The surface this antibody Fv covers is a patch of helices and connecting loops on a bacterial transcription regulator with a PadR N-terminal domain. All structures and binding outcomes here come from computation, and none is measured.

Target sequence: MATAVPALSYTGLFVLQALERGHRFGFDIMDVTGLPSGTIYPALRRLEALALVRSDWEPNHRAREEGRPRRRYYELTPAGRRRLGEAEVRYRALGRLFARRSSS

Starting design: VH: QVQLVQSGAEVKKPGSSVKVSCKASGYTSTNFFINWVRQAPGQGLEWMGRVYLGDGDTDYAEKFKKRVTITADKSTSTAYMELSSLRSEDTAVYYCARLQLLPIPLNYWGQGTLVTVSS VL: EIVLTQSPDFQSVTPKEKVTITCSANSALKYIYWYQQKPDQSPKLWVHGTSKLASGVPSRFSGSGSGTDFTLTINSLEAEDAATYYCHHTRDHPRTFGGGTKVEIK

Computed backbone of the complex, before any changes:
Amino acid sequence: MATAVPALSYTGLFVLQALERGHRFGFDIMDVTGLPSGTIYPALRRLEALALVRSDWEPNHRAREEGRPRRRYYELTPAGRRRLGEAEVRYRALGRLFARRSSS
Amino acid sequence: QVQLVQSGAEVKKPGSSVKVSCKASGYTSTNFFINWVRQAPGQGLEWMGRVYLGDGDTDYAEKFKKRVTITADKSTSTAYMELSSLRSEDTAVYYCARLQLLPIPLNYWGQGTLVTVSS
Amino acid sequence: EIVLTQSPDFQSVTPKEKVTITCSANSALKYIYWYQQKPDQSPKLWVHGTSKLASGVPSRFSGSGSGTDFTLTINSLEAEDAATYYCHHTRDHPRTFGGGTKVEIK
Repeated sequence: MATAVPALSYTGLFVLQALERGHRFGFDIMDVTGLPSGTIYPALRRLEALALVRSDWEPNHRAREEGRPRRRYYELTPAGRRRLGEAEVRYRALGRLFARRSSS
Repeated sequence: QVQLVQSGAEVKKPGSSVKVSCKASGYTSTNFFINWVRQAPGQGLEWMGRVYLGDGDTDYAEKFKKRVTITADKSTSTAYMELSSLRSEDTAVYYCARLQLLPIPLNYWGQGTLVTVSS
Repeated sequence: EIVLTQSPDFQSVTPKEKVTITCSANSALKYIYWYQQKPDQSPKLWVHGTSKLASGVPSRFSGSGSGTDFTLTINSLEAEDAATYYCHHTRDHPRTFGGGTKVEIK
């Protein structure tokens, strides 16, 4: 039973919600949440350490075609998706608000 | 109350540059991105890039990367977009916008700045 | 780059009739966004998260879809709904918009 895992912070929740909506790059996550890089990147690092998020560099050919440095992208893991669902239940007011905004 | 206010319309010659300003007023912080989107007459919307007001970090669409420079002045809460080597195809309305979606949508657009490039 | 193709480009519709606007992506998306733009005005966020109405948007609007195919519906057109509607994604870089669907009152 995973009941010993600490509750997600609001920052963690918003990052997981952004990832669930398909926002994979740090700047996109910052843009859609309004949270600064000094908040977002530490949160992504913590979530990755908890295996709720994974990251990788985009393929070299993709960056080369667009004439730019490789970008690091982030994705929810299956554990991250489950944790997001649990967090939304636990934070009912916020979860119901976010579920209405994010569900389709 | 909360507004993004842009500089006025401009008429430019091909080969020159234009710099459009976007002042964020009524905000209590600079912790958000200003996005730049243009719209040529009778055409759709085209995202150009963005800047974080708090620190000046930028991100550009590849199409514009070589000709556009986006900057921020935190002390005045103002973003700037400069497009160089203007061509007639750059005639458009240029918008700045805050496109935040979480936790709730904070989606605000400036009034637009018409830039006309004519020979 | 993700291309969003809207259909139709233009509709002239009798008041109170149903309007259906489609947006097709060349690659699967988790969510789509819709903007409304009236002549000489800035775009306004209309629908977010595929189906969630932005603040102040009338309940006659609805959004739906998944994968590559998304729809904005006005179930009973009102005069103030005459505008151009754009779909938009932020799944990949760069963020892009559809070409727009202009809706007019017949």

Residues are numbered sequentially along each chain. At the start, the heavy-chain CDR-H3 lies against target F14, Q17, A18, R21 and V32 to G34. Heavy-chain R50 and light-chain R95 pair with target D31, and the light chain also meets target E20 and H23. Each round mutates the incumbent, the best design so far.

## Round 1

Light-chain Y31->E with R91->P is evaluated for its effect on binding, and the predicted call is neutral. In CDR-L1, E31 trades tyrosine's hydrogen bond to target E20 for a salt bridge to R21. In CDR-L3, P91 removes a positive charge near target R24 and rests on H23. Light-chain D92 loses its salt bridge to target R62, and T90 its backbone hydrogen bond to target H23, perhaps cancelling the gains. The incumbent stays.

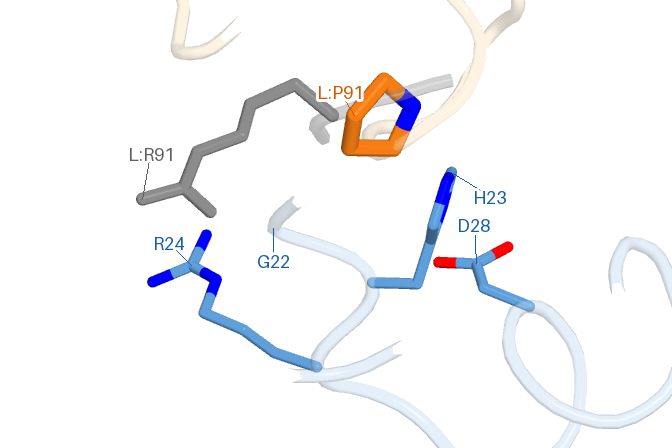
Light-chain R91->P near target G22, H23, R24 and D28, with the old side chain gray, the new one orange and target residues blue. These views use one predicted model apiece and draw its polar contacts as dashes; the text goes by what most predictions agree on, which may be fewer bonds.

## Round 2

Heavy-chain Y52->S with L102->R probably leaves the binder binding far less tightly, with no reliable placement on the target. Y52 in CDR-H2 normally touches target P36, while L102 nestles among target Q17, A18, R21, V32 and T33. Serine offers little surface, and arginine would bring positive charge beside target R21, so either could be responsible.

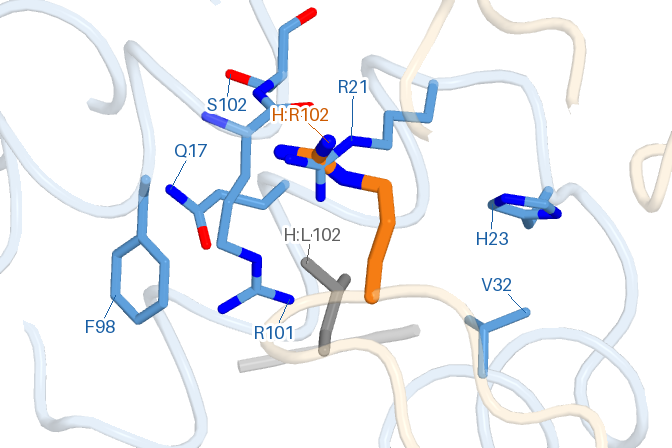
Heavy-chain L102->R laid onto the incumbent's pose, near target Q17, R21, H23 and V32.

## Round 3

The grip of the light-chain S51->Y, R95->E variant is predicted to loosen sharply, and no dependable pose emerges. S51 in CDR-L2 has no consistent target contact. R95 in CDR-L3 pairs with target D31, so replacing that attraction with repulsion is the likelier cause.

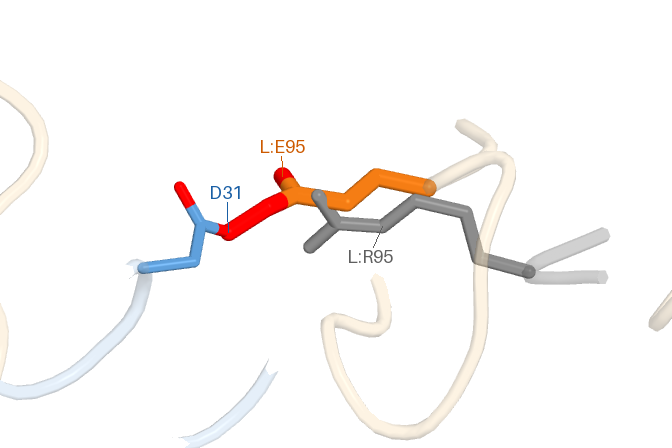
Light-chain R95->E beside target D31.

## Round 4

For heavy-chain R98->K with light-chain R91->P, the computed call is favorable. Neither residue at heavy-chain 98 steadily touches the target. P91 fits against target G22 and H23, again removing the charge near R24. The pose shifts: heavy-chain N31 reaches target P36 in place of Y52, and framework K65 hydrogen-bonds to the target E66 backbone. Proline also appears in the neutral first round, so its share is uncertain. Both mutations enter the incumbent.

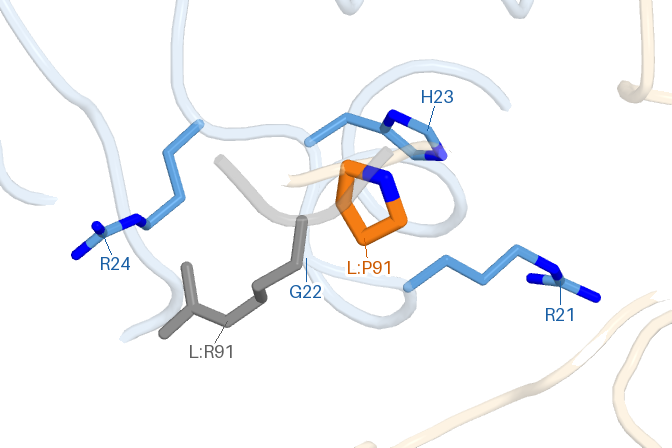
Light-chain R91->P with target R21, G22, H23 and R24.

## Round 5

Heavy-chain D59->W with I104->V probably leaves binding about as tight as before. D59 in CDR-H2 now forms a salt bridge with target R71, and tryptophan substitutes packing against that arginine, plausibly an even trade. Position 104 makes no lasting contact either way. Neither mutation is kept.

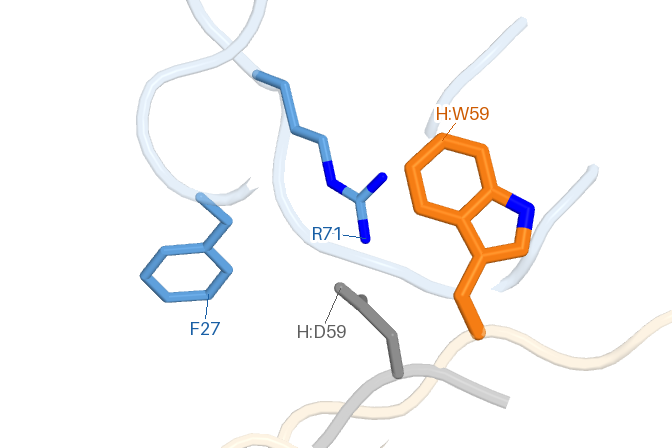
Heavy-chain D59->W with target F27 and R71.

## Round 6

With heavy-chain Y52->N and I104->P, the modelled grip loosens greatly and the placement becomes uncertain. Asparagine removes the ring that now lies on target M30. Proline could distort CDR-H3 even from a position that makes no steady contact.

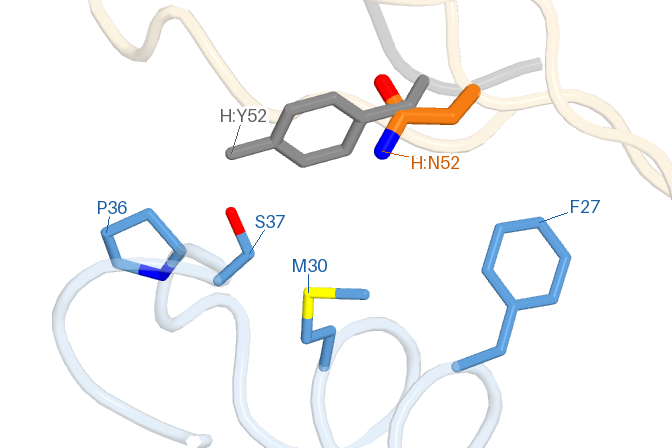
Heavy-chain Y52->N near target F27, M30, P36 and S37.

## Round 7

Heavy-chain D59->E with light-chain Y31->L receives an unfavorable prediction. The longer E59 only grazes target R71, losing the salt bridge. L31 still leans on target R21 but gives up tyrosine's contacts with E20. Polar interactions thus disappear at both sites, which may explain the decline.

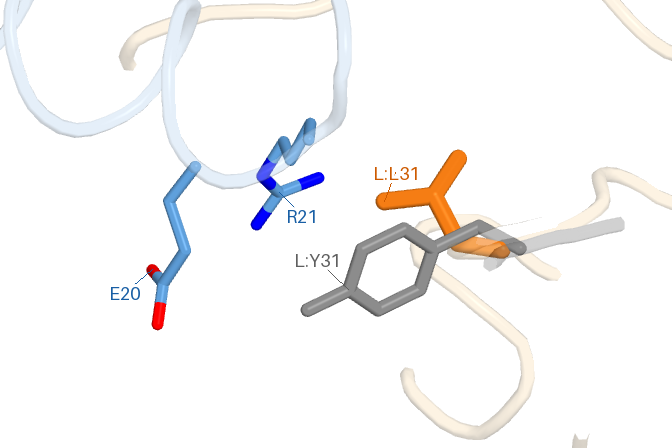
Light-chain Y31->L with target E20 and R21.

## Round 8

Heavy-chain L99->G with L102->R probably weakens binding greatly, and the complex cannot be placed with confidence. L99 only brushes target D31 and V32, but glycine may make CDR-H3 too flexible. Arginine at 102 now features in two large setbacks, suggesting a poor fit, though it is never tried alone.

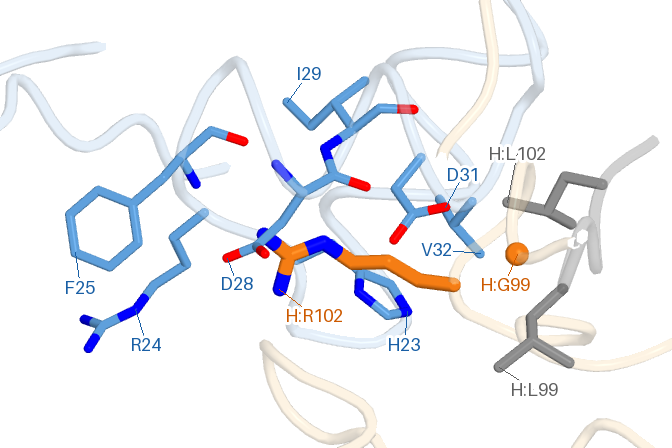
Heavy-chain L102->R and L99->G laid onto the incumbent's pose, near target H23, D28, D31 and V32.

## Round 9

The grip of the heavy-chain L99->F, light-chain Y31->K variant is expected to loosen drastically, with no credible pose. Phenylalanine may crowd the base of CDR-H3. Lysine could pair with target E20, but it would also face R21 and forfeit the ring that covers both.

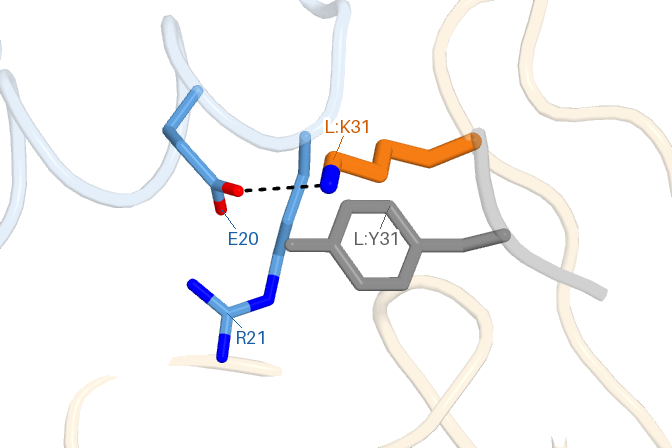
Light-chain Y31->K beside target E20 and R21.

## Round 10

On heavy-chain L99->N with L101->M, the predicted call is strongly unfavorable, and the pose is unresolved. L101 touches target V32 and shares a backbone hydrogen bond with it, which methionine could in principle keep. Smaller, larger and polar replacements for L99 all accompany large losses, hinting that leucine supports the loop's shape.

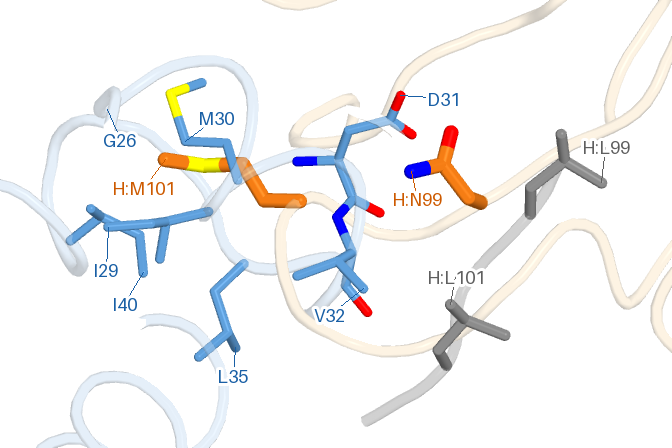
Heavy-chain L101->M and L99->N laid onto the incumbent's pose, near target M30, D31, V32 and L35.

## Round 11

Heavy-chain R50->K with light-chain Y31->E probably leaves the binder binding more tightly. K50 in CDR-H2 keeps the salt bridges to target D28 and D31 and adds contact with F27, which heavy-chain Y52 and D59 now reach too. E31 pairs with target R21. These gains appear to outweigh the lost hydrogen bonds from light-chain Y31 to target E20 and heavy-chain N35 to target D31. This becomes the incumbent.

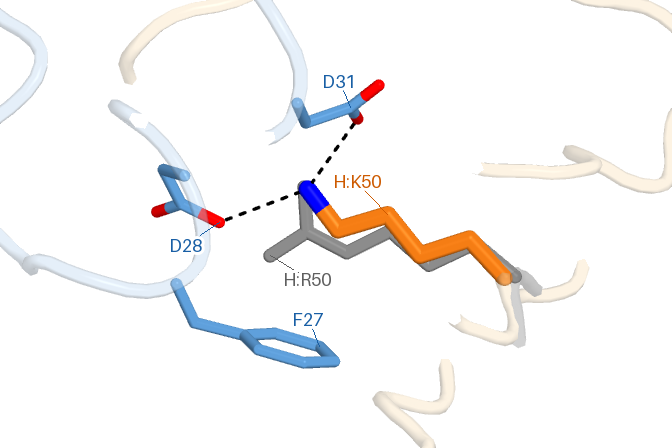
Heavy-chain R50->K with target F27, D28 and D31.

## Round 12

With heavy-chain F33->N and light-chain R95->Y, the predicted grip slackens severely, leaving no trustworthy pose. F33 in CDR-H1 covers target F27, M30 and D31, a largely hydrophobic spot that probably suits asparagine poorly. Tyrosine also removes the charge with which R95 meets target D31.

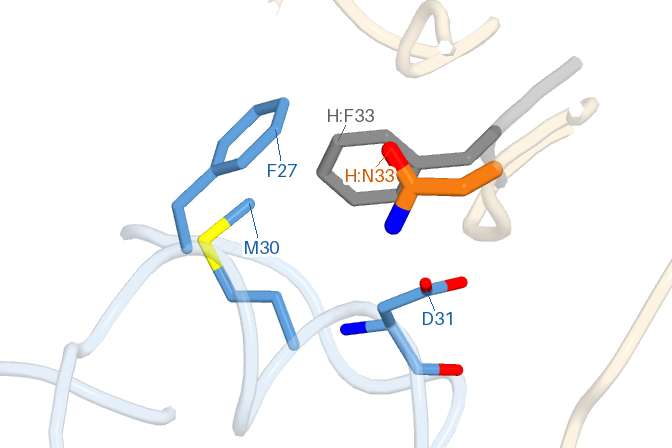
Heavy-chain F33->N near target F27, M30 and D31.

## Round 13

For heavy-chain T58->Q with light-chain P91->L, the computed verdict is very unfavorable, and no placement is convincing. T58 in CDR-H2 scarcely reaches target F27. Leucine may spoil proline's compact fit against target G22 and H23, though the contacts do not settle the cause.

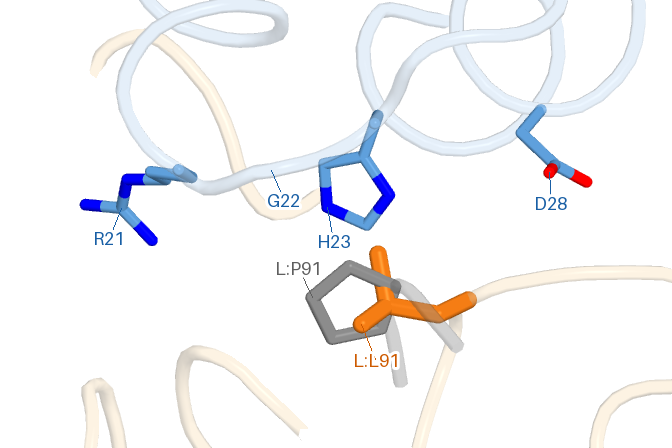
Light-chain P91->L near target R21, G22, H23 and D28.

## Round 14

Light-chain P91->I with R95->Y probably weakens binding. I91 retains target G22 but loses H23. Y95 replaces a salt bridge with hydrogen bonds to target D28 and D31, while heavy-chain K50 and Y52 come off target F27. Hydrogen bonds gained elsewhere seemingly cannot make up for the lost charge pairing and packing.

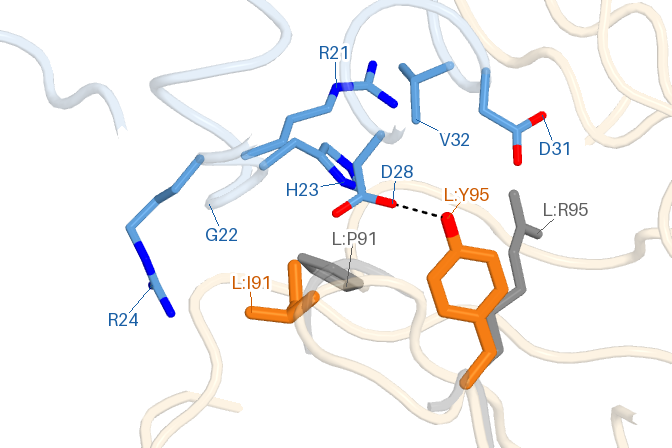
Light-chain P91->I and R95->Y with target G22, H23, D28 and D31.

## Round 15

The grip of the heavy-chain F33->V, D57->R variant is predicted to tighten greatly. V33 touches the same target F27, M30 and D31 with less bulk. R57 in CDR-H2 stays on target F27 and adds a hydrogen bond to Y41. Heavy-chain Y52 reaches target P36 and the S37 backbone, and heavy-chain N35 regains target D31, although CDR-H3 loses some contact with target T33. The smaller valine may let the heavy chain settle closer. Both mutations join the incumbent.

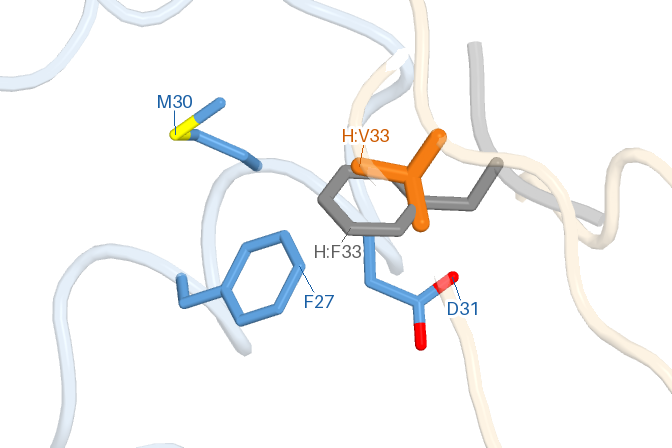
Heavy-chain F33->V with target F27, M30 and D31.

## Round 16

Heavy-chain V33->F with light-chain T90->I draws an unfavorable prediction. F33 touches the same target residues, and I90 in CDR-L3 packs against target H23. CDR-H3 recovers its hold on target T33, but heavy-chain N35 and Y52 lose their hydrogen bonds to target D31 and S37. This reversal supports a role for valine, though I90 could also contribute. The incumbent stays.

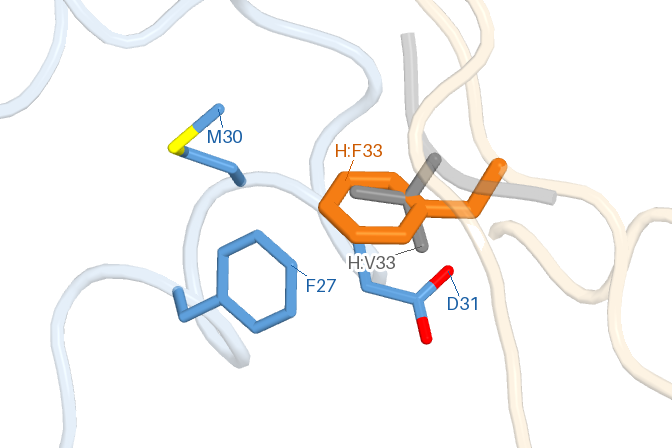
Heavy-chain V33->F with target F27, M30 and D31.

## Round 17

Heavy-chain K50->R with L106->R probably leaves the binder binding about as tightly. R50 preserves the salt bridges to target D28 and D31 and the contact with F27, suggesting that either basic residue serves here. Position 106 in CDR-H3 has no regular target contact. Neither mutation is adopted.

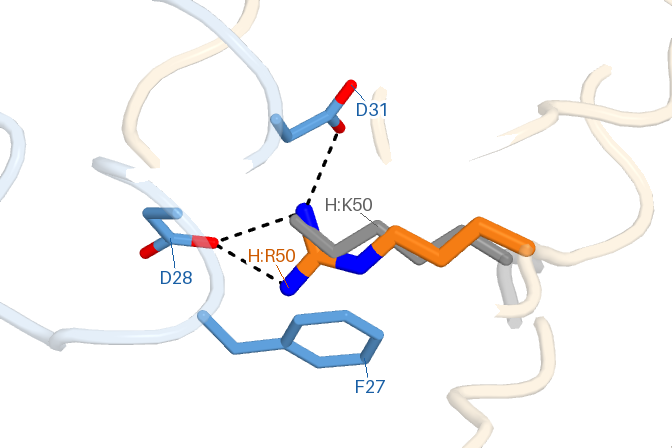
Heavy-chain K50->R with target F27, D28 and D31.

## What the target wants

The best design comes from round 15 and is predicted to bind far better than the start, with a confidently modelled interface. It carries heavy-chain F33->V, R50->K, D57->R and R98->K, plus light-chain Y31->E and R91->P.

Final design: VH: QVQLVQSGAEVKKPGSSVKVSCKASGYTSTNFVINWVRQAPGQGLEWMGKVYLGDGRTDYAEKFKKRVTITADKSTSTAYMELSSLRSEDTAVYYCAKLQLLPIPLNYWGQGTLVTVSS VL: EIVLTQSPDFQSVTPKEKVTITCSANSALKEIYWYQQKPDQSPKLWVHGTSKLASGVPSRFSGSGSGTDFTLTINSLEAEDAATYYCHHTPDHPRTFGGGTKVEIK

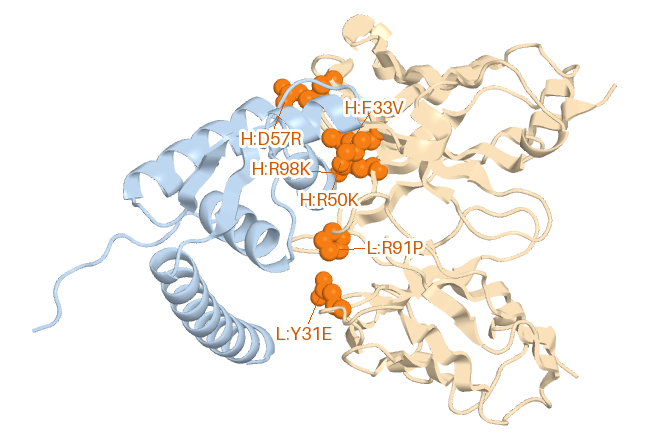
The whole final complex, with the target pale blue, the binder pale orange and side chains that differ from the start as orange spheres.

Although every mutation is tested with a partner, the predictions favor a consistent pattern. The acidic target D28 and D31 call for lysine or arginine at heavy-chain 50 and arginine at light-chain 95. Around target F27 and M30, the preferred heavy-chain residues are a small hydrophobic valine at 33, tyrosine at 52, and an arginine at 57 that reaches target Y41. Heavy-chain L101 and L102 hold the target V32 backbone, with L99 likely supporting their loop. In the light chain, glutamate at 31 complements target R21, and proline at 91 fits target G22 and H23.

The predictions argue against removing the positive charge at light-chain 95, placing basic residues at light-chain 31 or heavy-chain 102, putting small polar residues at heavy-chain 33 or 52, and replacing heavy-chain L99 or light-chain P91.